# Nanobody variants against a cupin type-2 domain-containing protein

Target, a bacterial cupin type-2 domain-containing protein: MQNKFSLAAAQEALKQSGQEFTLLLEHGTLAVELYQPHETVKQTPHEQDEVYVIATGESKFFLSGETSQVRAGDFLFVPAAAEHRFLNFSPDFSTWVLFYGPKGGENGIVKKVAIP

Starting nanobody binder, numbered sequentially along the chain: QVQLVESGGGSVQAGGSLRLSCAASGQTFQVSLMGWFRQAPGKEREGVAALRRSDGDTYYADSVKGRFTVSLDNAKNTVYLQMNSLKPEDTALYYCAAKLGLMGNFFIPEDINYWGQGTQVTVSA

Co-folded model of the target and the binder:
């Protein structure tokens, strides 16, 4: 059973297909994709909670009215239905995206640990 | 590459039922959602129903909720649309649709990766 999904292989798959994203793993509610946006950004809130792990490059990131700078290595949590989009992304920008959990997102308070 | 072949369209009187089928073939492993759109004469193509293959969850347009049921036979790689209590307003060309991954939205036609050729459904008063 394959348990490793190479960034390089996923990027090559996107290059060959011309698509902005490619599904790598799907199990129950979990889906894992590599996302490499092109010039056009279509923003539709998703029904599940999602996580981005920036793989390459950098971008601005809009989430629910606030914008931040993000770069490779950063981890982003996006609650279900939240409006978000990547802006001004570098030509080499790519990110893992993970969708998980129930429709409408997990219930309860999001606990965050502040890291300076 | 995915090919979608619809069947089951036809003519029926109002109040009747039809069952559409869509057989998927080719490289279907990245297809996360399958479902149905329709286009009536002079109108834009609209989403009708979708099913997520990994968990069986279903999604419906408000206009068909309670009357239409989408389902999947994984062994045959075939998605169905059971249409009950049909109305003249349901008259349209029905398209099978397949979407790769979860990025985007099934109910936005531009986010659909593969389309069938369509099958006509005509509901007479």
């Amino acid at each position: 059973m394959q348990n490793k999904f190479s960034l390089a292989a996923a990027q090559e798959a996107l290059k060959q297909s011309g698509q902005e994203f490619t599904l790598l793993l799907e199990h129950g509610t979990l889906a894992v994709e590599l996302y490499q946006p092109h010039e056009t950004v279509k923003q539709t809130p998703h029904e599940q909670d999602e996580v981005y792990v920036i793989a390459t490059g950098e971008s601005k990131f809009f989430l629910s009215g606030e914008t931040s700078q993000v770069r490779a290595g950063d981890f982003l949590f996006v609650p279900a239905a939240a409006e978000h989009r990547f802006l001004n992304f570098s030509p080499d920008f790519s990110t893992w995206v993970l969708f998980y959990g129930p429709k409408g997102g997990e219930n309860g308070i999001v606990k965050k640990v502040a890291i300076p | 590459q995915v090919q979608l072949v619809e069947s089951g369209g036809g003519s029926v009187q109002a109040g009747g039922s039809l069952r559409l089928s869509c057989a998927a073939s080719g490289q279907t492993f990245q297809v996360s959602l399958m479902g149905w759109f329709r286009q009536a004469p002079g109108k834009e193509r609209e989403g009708v129903a979708a099913l997520r293959r990994s968990d069986g969850d279903t999604y419906y347009a408000d206009s068909v909720k309670g009357r239409f049921t989408v389902s999947l036979d994984n062994a045959k790689n075939t998605v169905y649309l059971q249409m009950n209590s049909l109305k003249p307003e349901d008259t349209a060309l029905y398209y099978c649709a397949a979407k790769l991954g979860l990025m985007g939205n099934f109910f936005i036609p531009e986010d659909i990766n593969y389309w069938g050729q369509g099958t006509q459904v005509t509901v007479s008063a």

All structures and outcomes described here came from computed predictions of the interface, and none was measured.

## 1. Tyr59→Phe + Gly101→Gln

Tyr59→Phe + Gly101→Gln amounted to a downgrade in predicted binding. The changes removed a hydroxyl from the binder's CDR2 loop and added a polar side chain to CDR3. Neither this candidate nor the starting design could be placed reliably on the target, so contacts offered no explanation. The starting design remained the incumbent.

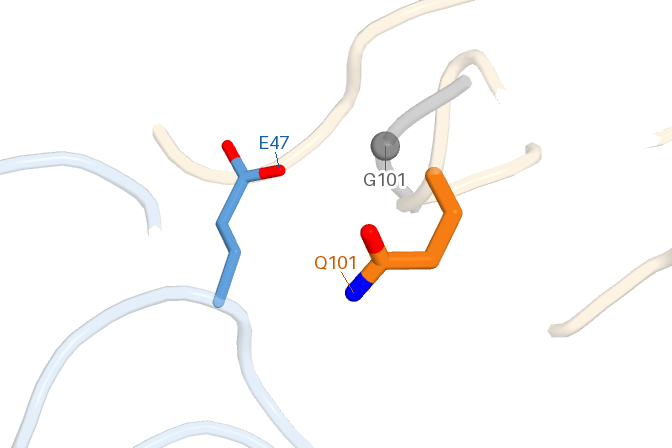
Gly101→Gln near target Glu47, with the old binder laid onto the new pose, the old side chain in gray, the new one in orange and the target in blue. Only one of the repeated predictions is pictured each time, with dashes for its possible hydrogen bonds; only those that persist from model to model count as bonds in the text.

## 2. Asn105→Ser

When Asn105→Ser was introduced, the complex was predicted to be tighter. The binder now had a credible pose, in which this CDR3 serine grazed target Thr44. A smaller side chain may have fitted more easily beside that target loop, although so light a contact hardly explained the gain. This candidate became the incumbent.

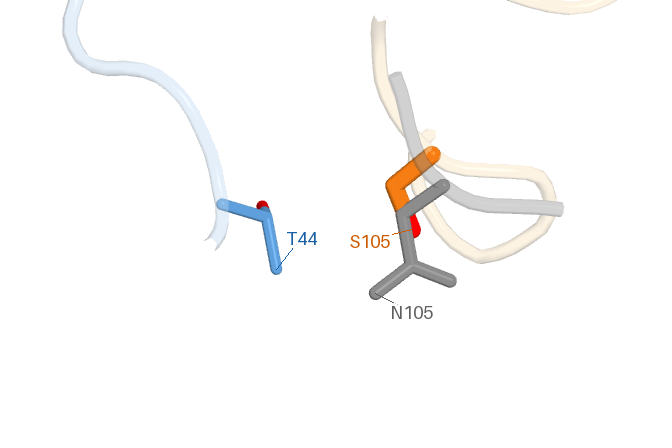
Asn105→Ser beside target Thr44.

## 3. Leu33→Arg

The Leu33→Arg candidate was predicted to bind far worse than the incumbent and was discarded. Binder Leu33, in CDR1, had made no persistent contact with the target, yet its replacement left the pose uncertain. No lost contact accounted for this; the long, charged arginine may have disturbed the neighboring binding loops.

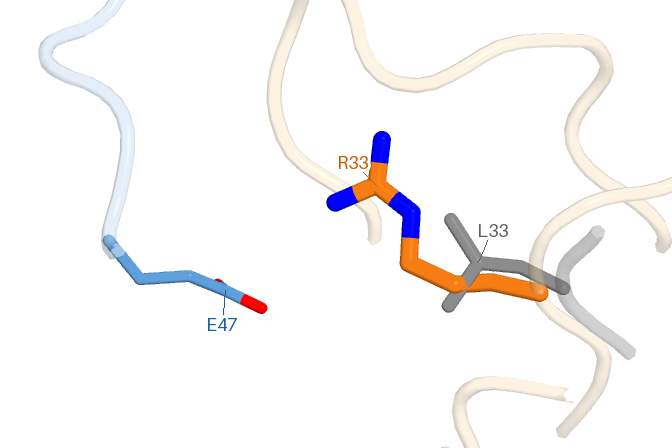
Leu33→Arg with target Glu47.

## 4. Gln30→Phe

For predicted binding, Gln30→Phe was strongly detrimental. Binder Gln30, in CDR1, had formed a hydrogen bond to the backbone of target Leu23, whereas the candidate had no dependable pose. A phenyl ring cannot replace an amide as a partner for exposed strand backbone, which probably contributed. Glutamine was kept.

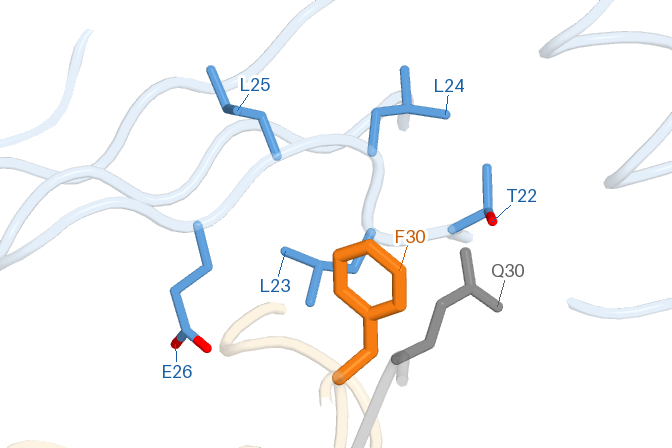
Gln30→Phe alongside target residues Thr22 to Glu26.

## 5. Leu102→Phe

Relative to the incumbent, Leu102→Phe made the nanobody a far poorer predicted binder and was not retained. Binder Leu102, in CDR3, had rested against target Ala31 and Phe99 while its backbone hydrogen-bonded to target Glu33 and His46. With phenylalanine, no reliable arrangement emerged. The rigid ring was presumably too bulky for this site, despite being hydrophobic.

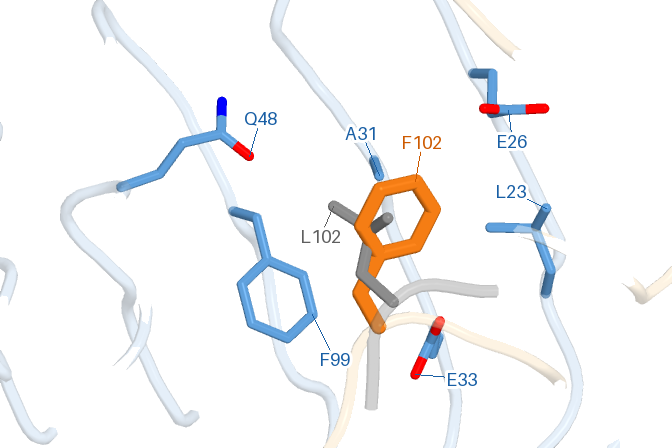
Leu102→Phe among target Leu23, Glu26, Ala31, Glu33, Gln48 and Phe99.

## 6. Ser105→Asp

Ser105→Asp represented a large downgrade in predicted binding. The binder's serine had only brushed target Thr44, but with aspartate the whole pose became doubtful. A carboxylate may have been unwelcome at a site containing target Glu33 and Glu47, or simply too large, as the similarly shaped asparagine may have been. Serine stayed.

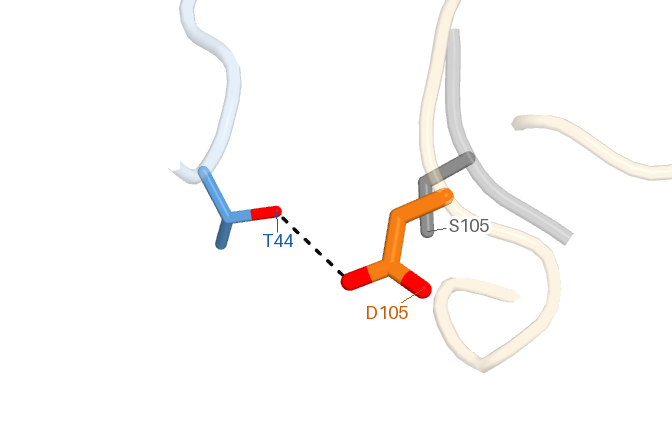
Ser105→Asp next to target Thr44.

## 7. Met103→Arg

With Met103→Arg in place, the modelled complex was much weaker. Binder Met103, in CDR3, had nestled among target Phe21, Glu33, Tyr35, Val97 and Phe99, with a backbone hydrogen bond to that glutamate. The arginine candidate could not be positioned with confidence. Burying a charge among mostly aromatic and aliphatic residues probably cost more than pairing with the glutamate could repay, and the incumbent stood.

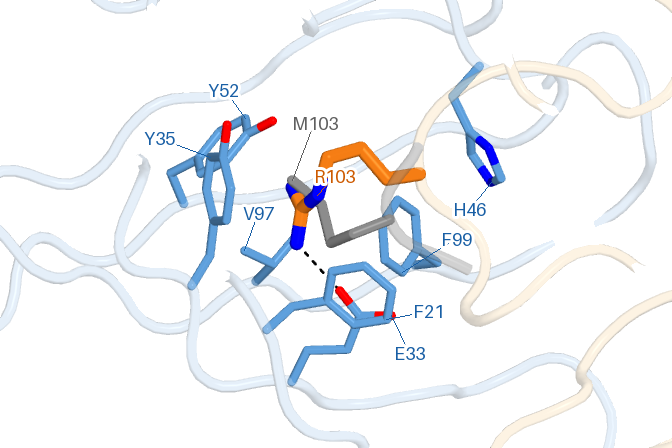
Met103→Arg among target Phe21, Glu33, Tyr35, His46, Tyr52, Val97 and Phe99.

## 8. Leu102→Ser

The Leu102→Ser candidate was computed to bind far worse and was set aside. It lacked a well-defined pose. Serine is short and polar, so it probably could not cover the nonpolar surface of target Ala31 and Phe99 as the binder's leucine had.

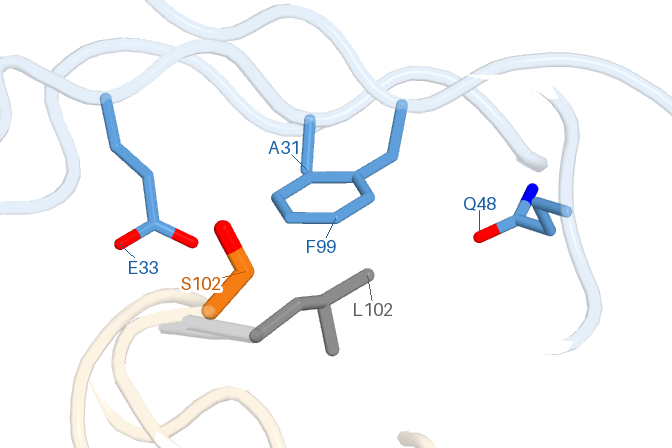
Leu102→Ser, with the candidate laid onto the earlier design's pose, near target Ala31, Glu33, Gln48 and Phe99.

## 9. Asp57→Thr + Leu102→Ile

For modelled binding, Asp57→Thr + Leu102→Ile was detrimental, and neither change was kept. Binder Asp57, in CDR2, had formed a salt bridge with target Lys103, which neutral threonine could not reproduce. Isoleucine branches closer to the backbone than leucine and may have fitted less well against target Ala31 and Phe99. The candidate's placement was unresolved, and the effects of the two changes could not be separated.

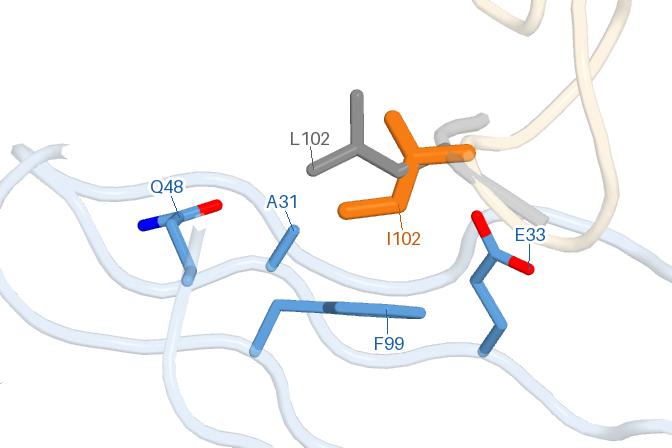
Leu102→Ile with target Ala31, Glu33, Gln48 and Phe99.

## 10. Leu102→Thr

Compared with the incumbent, Leu102→Thr gave a much poorer predicted binder. No trustworthy pose replaced the one in which leucine lay against target Ala31 and Phe99. Threonine, like serine, probably offered too little reach and too much polarity for that patch, so leucine was retained.

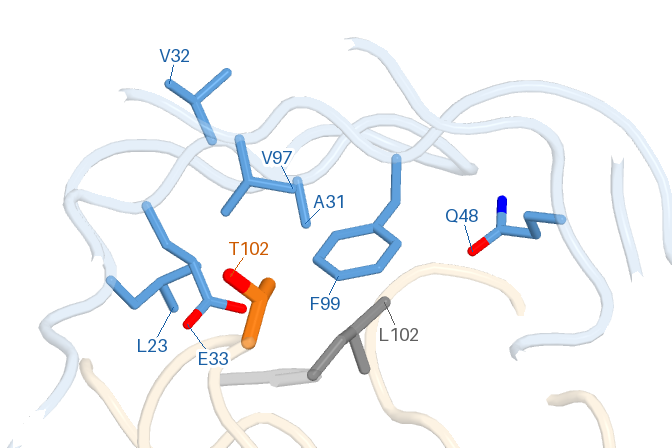
Leu102→Thr, with the candidate laid onto the earlier design's pose, among target residues including Ala31, Glu33, Val97 and Phe99.

## 11. Gln30→Val

Gln30→Val was a downgrade in computed binding and was dropped. Valine's side chain could not supply the glutamine's hydrogen bond to the backbone of target Leu23, and the pose became uncertain. The penalty was milder than with phenylalanine, but both results suggested that this binder position benefited from a polar group.

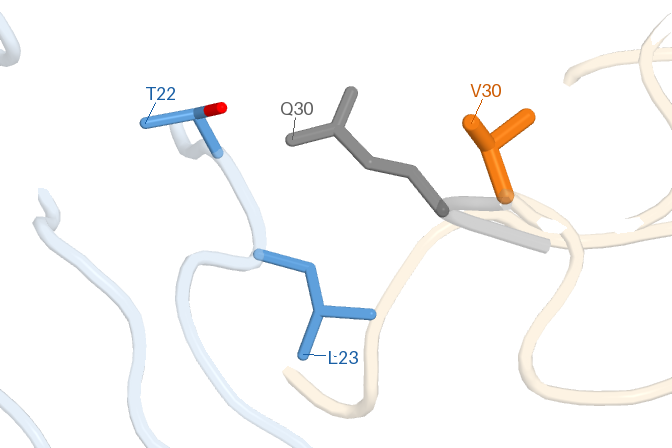
Gln30→Val beside target Thr22 and Leu23.

## 12. Gly101→His

When Gly101→His was introduced, the predicted complex was far weaker. Binder Gly101 had made only glancing contact with target Leu23 and Glu33, and the histidine candidate had no settled placement. There may have been little room for a side chain, or CDR3 may have needed a backbone conformation that favors glycine. The incumbent was unchanged.

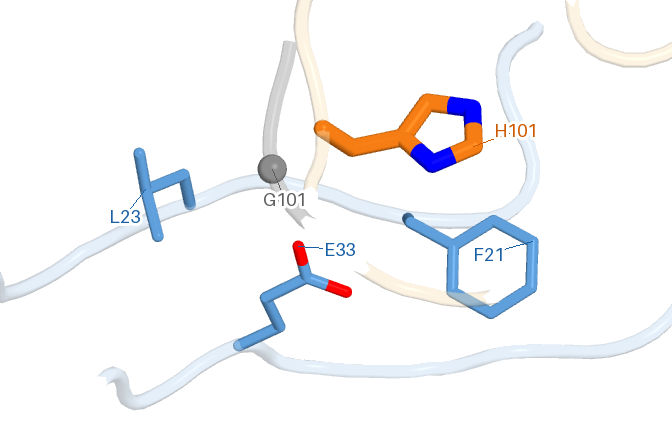
Gly101→His near target Phe21, Leu23 and Glu33.

## 13. Leu100→Asn

The Leu100→Asn candidate was predicted to bind far better and became the incumbent. Local contacts did little to explain this: the CDR3 leucine had skimmed target Gln19 and Phe21, and asparagine skimmed only the latter.

Elsewhere, binder Phe29 gained packing against target Leu23, binder Asp55 against target Gly28, and binder Leu102 against target His46. Backbone hydrogen bonds from binder Met103 to target Glu33 and from binder Gly104 to target His46 were lost. Asparagine may therefore have acted indirectly, by altering how the loops sat on the target.

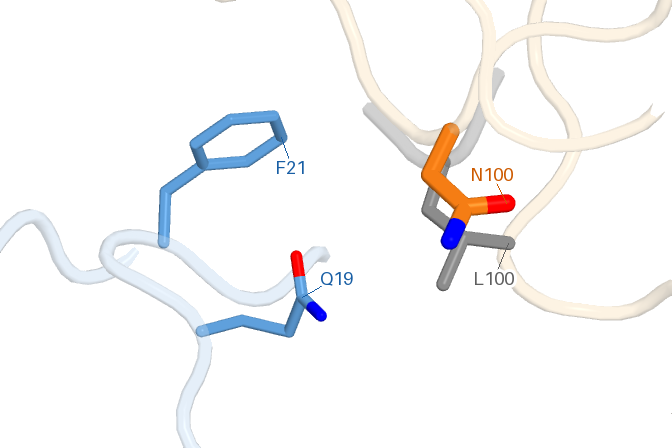
Leu100→Asn with target Gln19 and Phe21.

## 14. Asp55→Asn + Leu102→Met

For predicted binding, Asp55→Asn + Leu102→Met was beneficial, and both changes entered the incumbent. Binder Asn55, in CDR2, lay against target Gly28 as aspartate had. Binder Met102 kept the packing with target Ala31 and Phe99 and the backbone hydrogen bond to target Glu33, but not the packing with target His46. Binder Met103 gained packing against target Phe99, also seen in an earlier incumbent, while binder Asp57 lost its salt bridge to target Lys103.

Flexible, unbranched methionine may have suited the nonpolar patch, and removing a negative charge near target Glu26 may have helped. Neither change was tested alone, so neither could be credited.

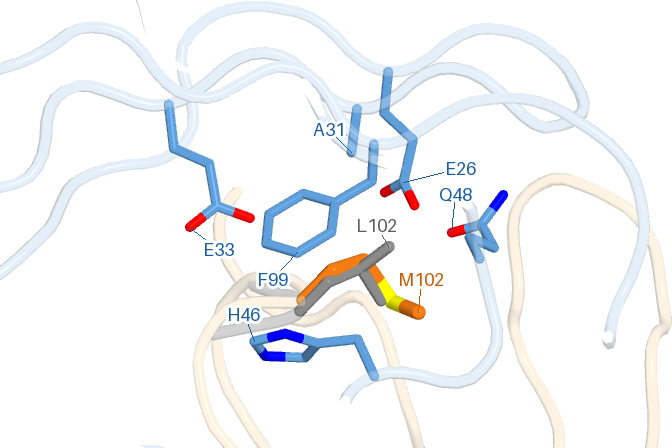
Leu102→Met among target Glu26, Ala31, Glu33, His46, Gln48 and Phe99.

## 15. Arg52→Ala + Thr58→Val

Relative to the incumbent, Arg52→Ala + Thr58→Val produced a far poorer predicted binder and was rejected. Binder Arg52, in CDR2, had formed a salt bridge with target Glu26, leaned on target Thr29, and hydrogen-bonded to that residue's backbone and to target Gln48. Alanine made no lasting contact. Binder Val58 preserved threonine's backbone hydrogen bond to target Lys103.

Binder Ser54 also lost its hydrogen bond to target Glu26, while binder Asn55 gained contact with target Thr29. Loss of the arginine's polar network was the likelier cause of the decline, although the changes were not isolated.

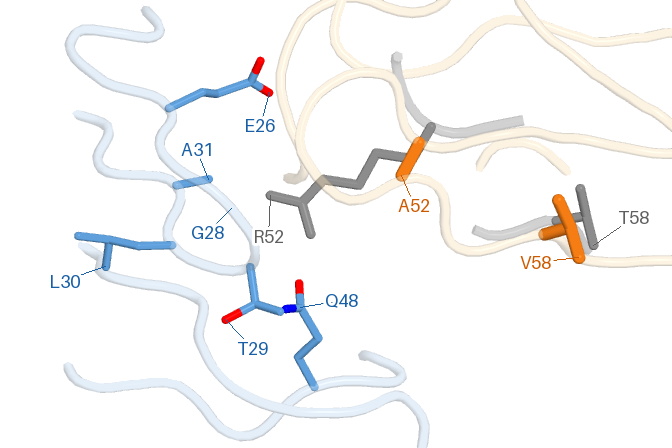
Arg52→Ala + Thr58→Val with target Glu26, Gly28, Thr29, Leu30, Ala31 and Gln48.

## 16. Ser32→Lys

Ser32→Lys amounted to a severe downgrade in predicted binding. Binder Ser32, in CDR1, had hydrogen-bonded to target Glu26. Lysine could in principle pair with that carboxylate, but the candidate yielded no convincing pose. Its length and charge may have crowded a site already occupied by binder Arg52 and Ser54. Serine was kept.

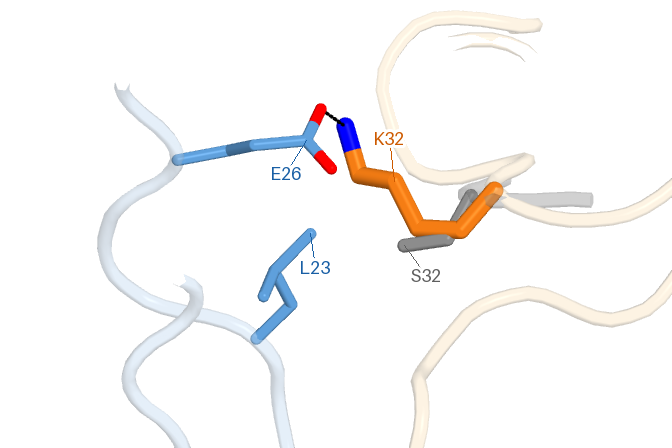
Ser32→Lys near target Leu23 and Glu26.

## 17. Ser54→Gln + Asn55→Leu

When Ser54→Gln + Asn55→Leu was introduced, the modelled complex was weaker. Binder Ser54 had sat against target Glu26 and hydrogen-bonded both to it and to the backbone of target Gly28. Glutamine contacted target Glu26 and His27 without either bond. Binder Leu55 kept the contact with target Gly28 and extended to target Thr29. The added packing apparently did not compensate for the lost hydrogen bonds, though either change could have contributed. Neither was carried forward.

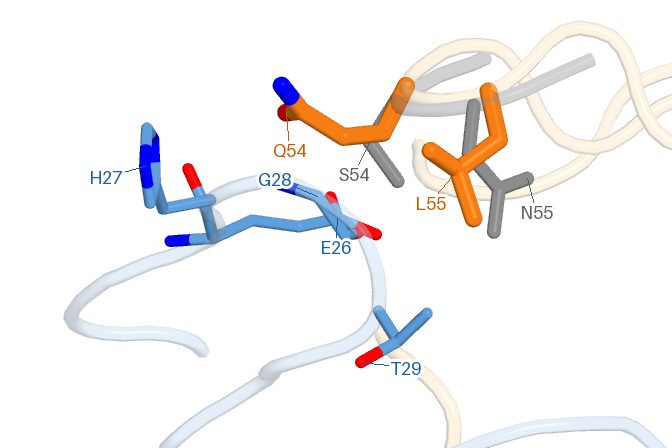
Ser54→Gln + Asn55→Leu beside target Glu26, His27, Gly28 and Thr29.

## 18. Asn100→Ser

The Asn100→Ser candidate was predicted to bind far worse, and the incumbent stood. Binder Asn100 had made only marginal contact with target Phe21, yet serine left the binding mode undetermined. That contact did not explain so large a loss. Because both leucine and serine fared much worse, asparagine's amide may have supported a particular CDR3 shape.

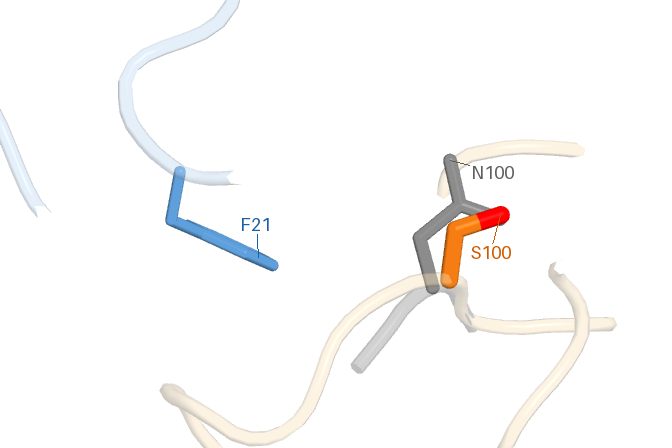
Asn100→Ser, with the candidate laid onto the earlier design's pose, near target Phe21.

## Best design

The best design was candidate 14, which carried Asp55→Asn + Leu100→Asn + Leu102→Met + Asn105→Ser. It was predicted to bind far better than the starting design, and its interface was modelled with moderate confidence.

Final sequence: QVQLVESGGGSVQAGGSLRLSCAASGQTFQVSLMGWFRQAPGKEREGVAALRRSNGDTYYADSVKGRFTVSLDNAKNTVYLQMNSLKPEDTALYYCAAKNGMMGSFFIPEDINYWGQGTQVTVSA

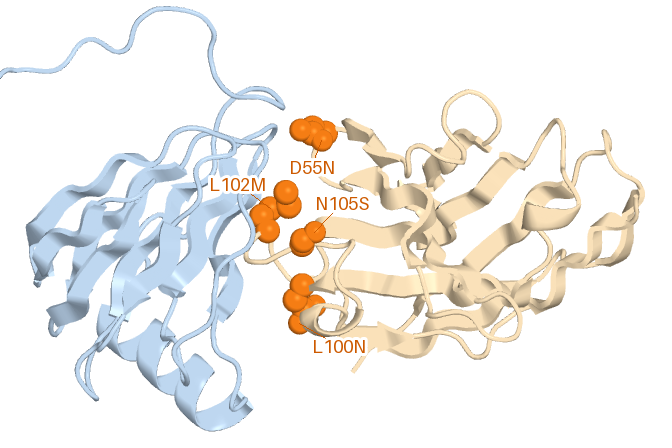
The whole final complex, with the target in pale blue, the binder in pale orange and the side chains that differ from the start as orange spheres.

## What the predictions favored

In CDR3, the predictions favored flexible hydrophobic side chains against the target's strands. Binder Met102 covered target Ala31 and Phe99, and binder Met103 met target Phe21, Tyr35, Val97 and Phe99. In the final model, both backbones hydrogen-bonded to target Glu33, the backbone of binder Gly104 bonded to target His46, and binder Ile108 rested on target Thr44. Leucine also served at binder position 102. Nearby, binder Asn100, Gly101 and Ser105 were preferred despite making little direct contact.

In CDR1 and CDR2, the predictions favored polar groups of suitable length. Binder Arg52 and the short hydroxyl side chains of Ser32 and Ser54 converged on target Glu26, while binder Gln30 hydrogen-bonded to target Thr22 and the backbone of target Leu23. Binder Asn55 lay against target Gly28, and binder Asp57, Thr58 and Tyr59 gathered around target Lys103, with the tyrosine also reaching target Glu47.

On the binder, the predictions disfavored phenylalanine or small polar residues at 102, arginine at 33 or 103, lysine at 32, aspartate at 105, bulk at 101, leucine or serine at 100, and hydrophobic replacements at 30. Paired changes that stripped polar bonds from target Glu26 also lowered predicted binding, even when they added packing nearby.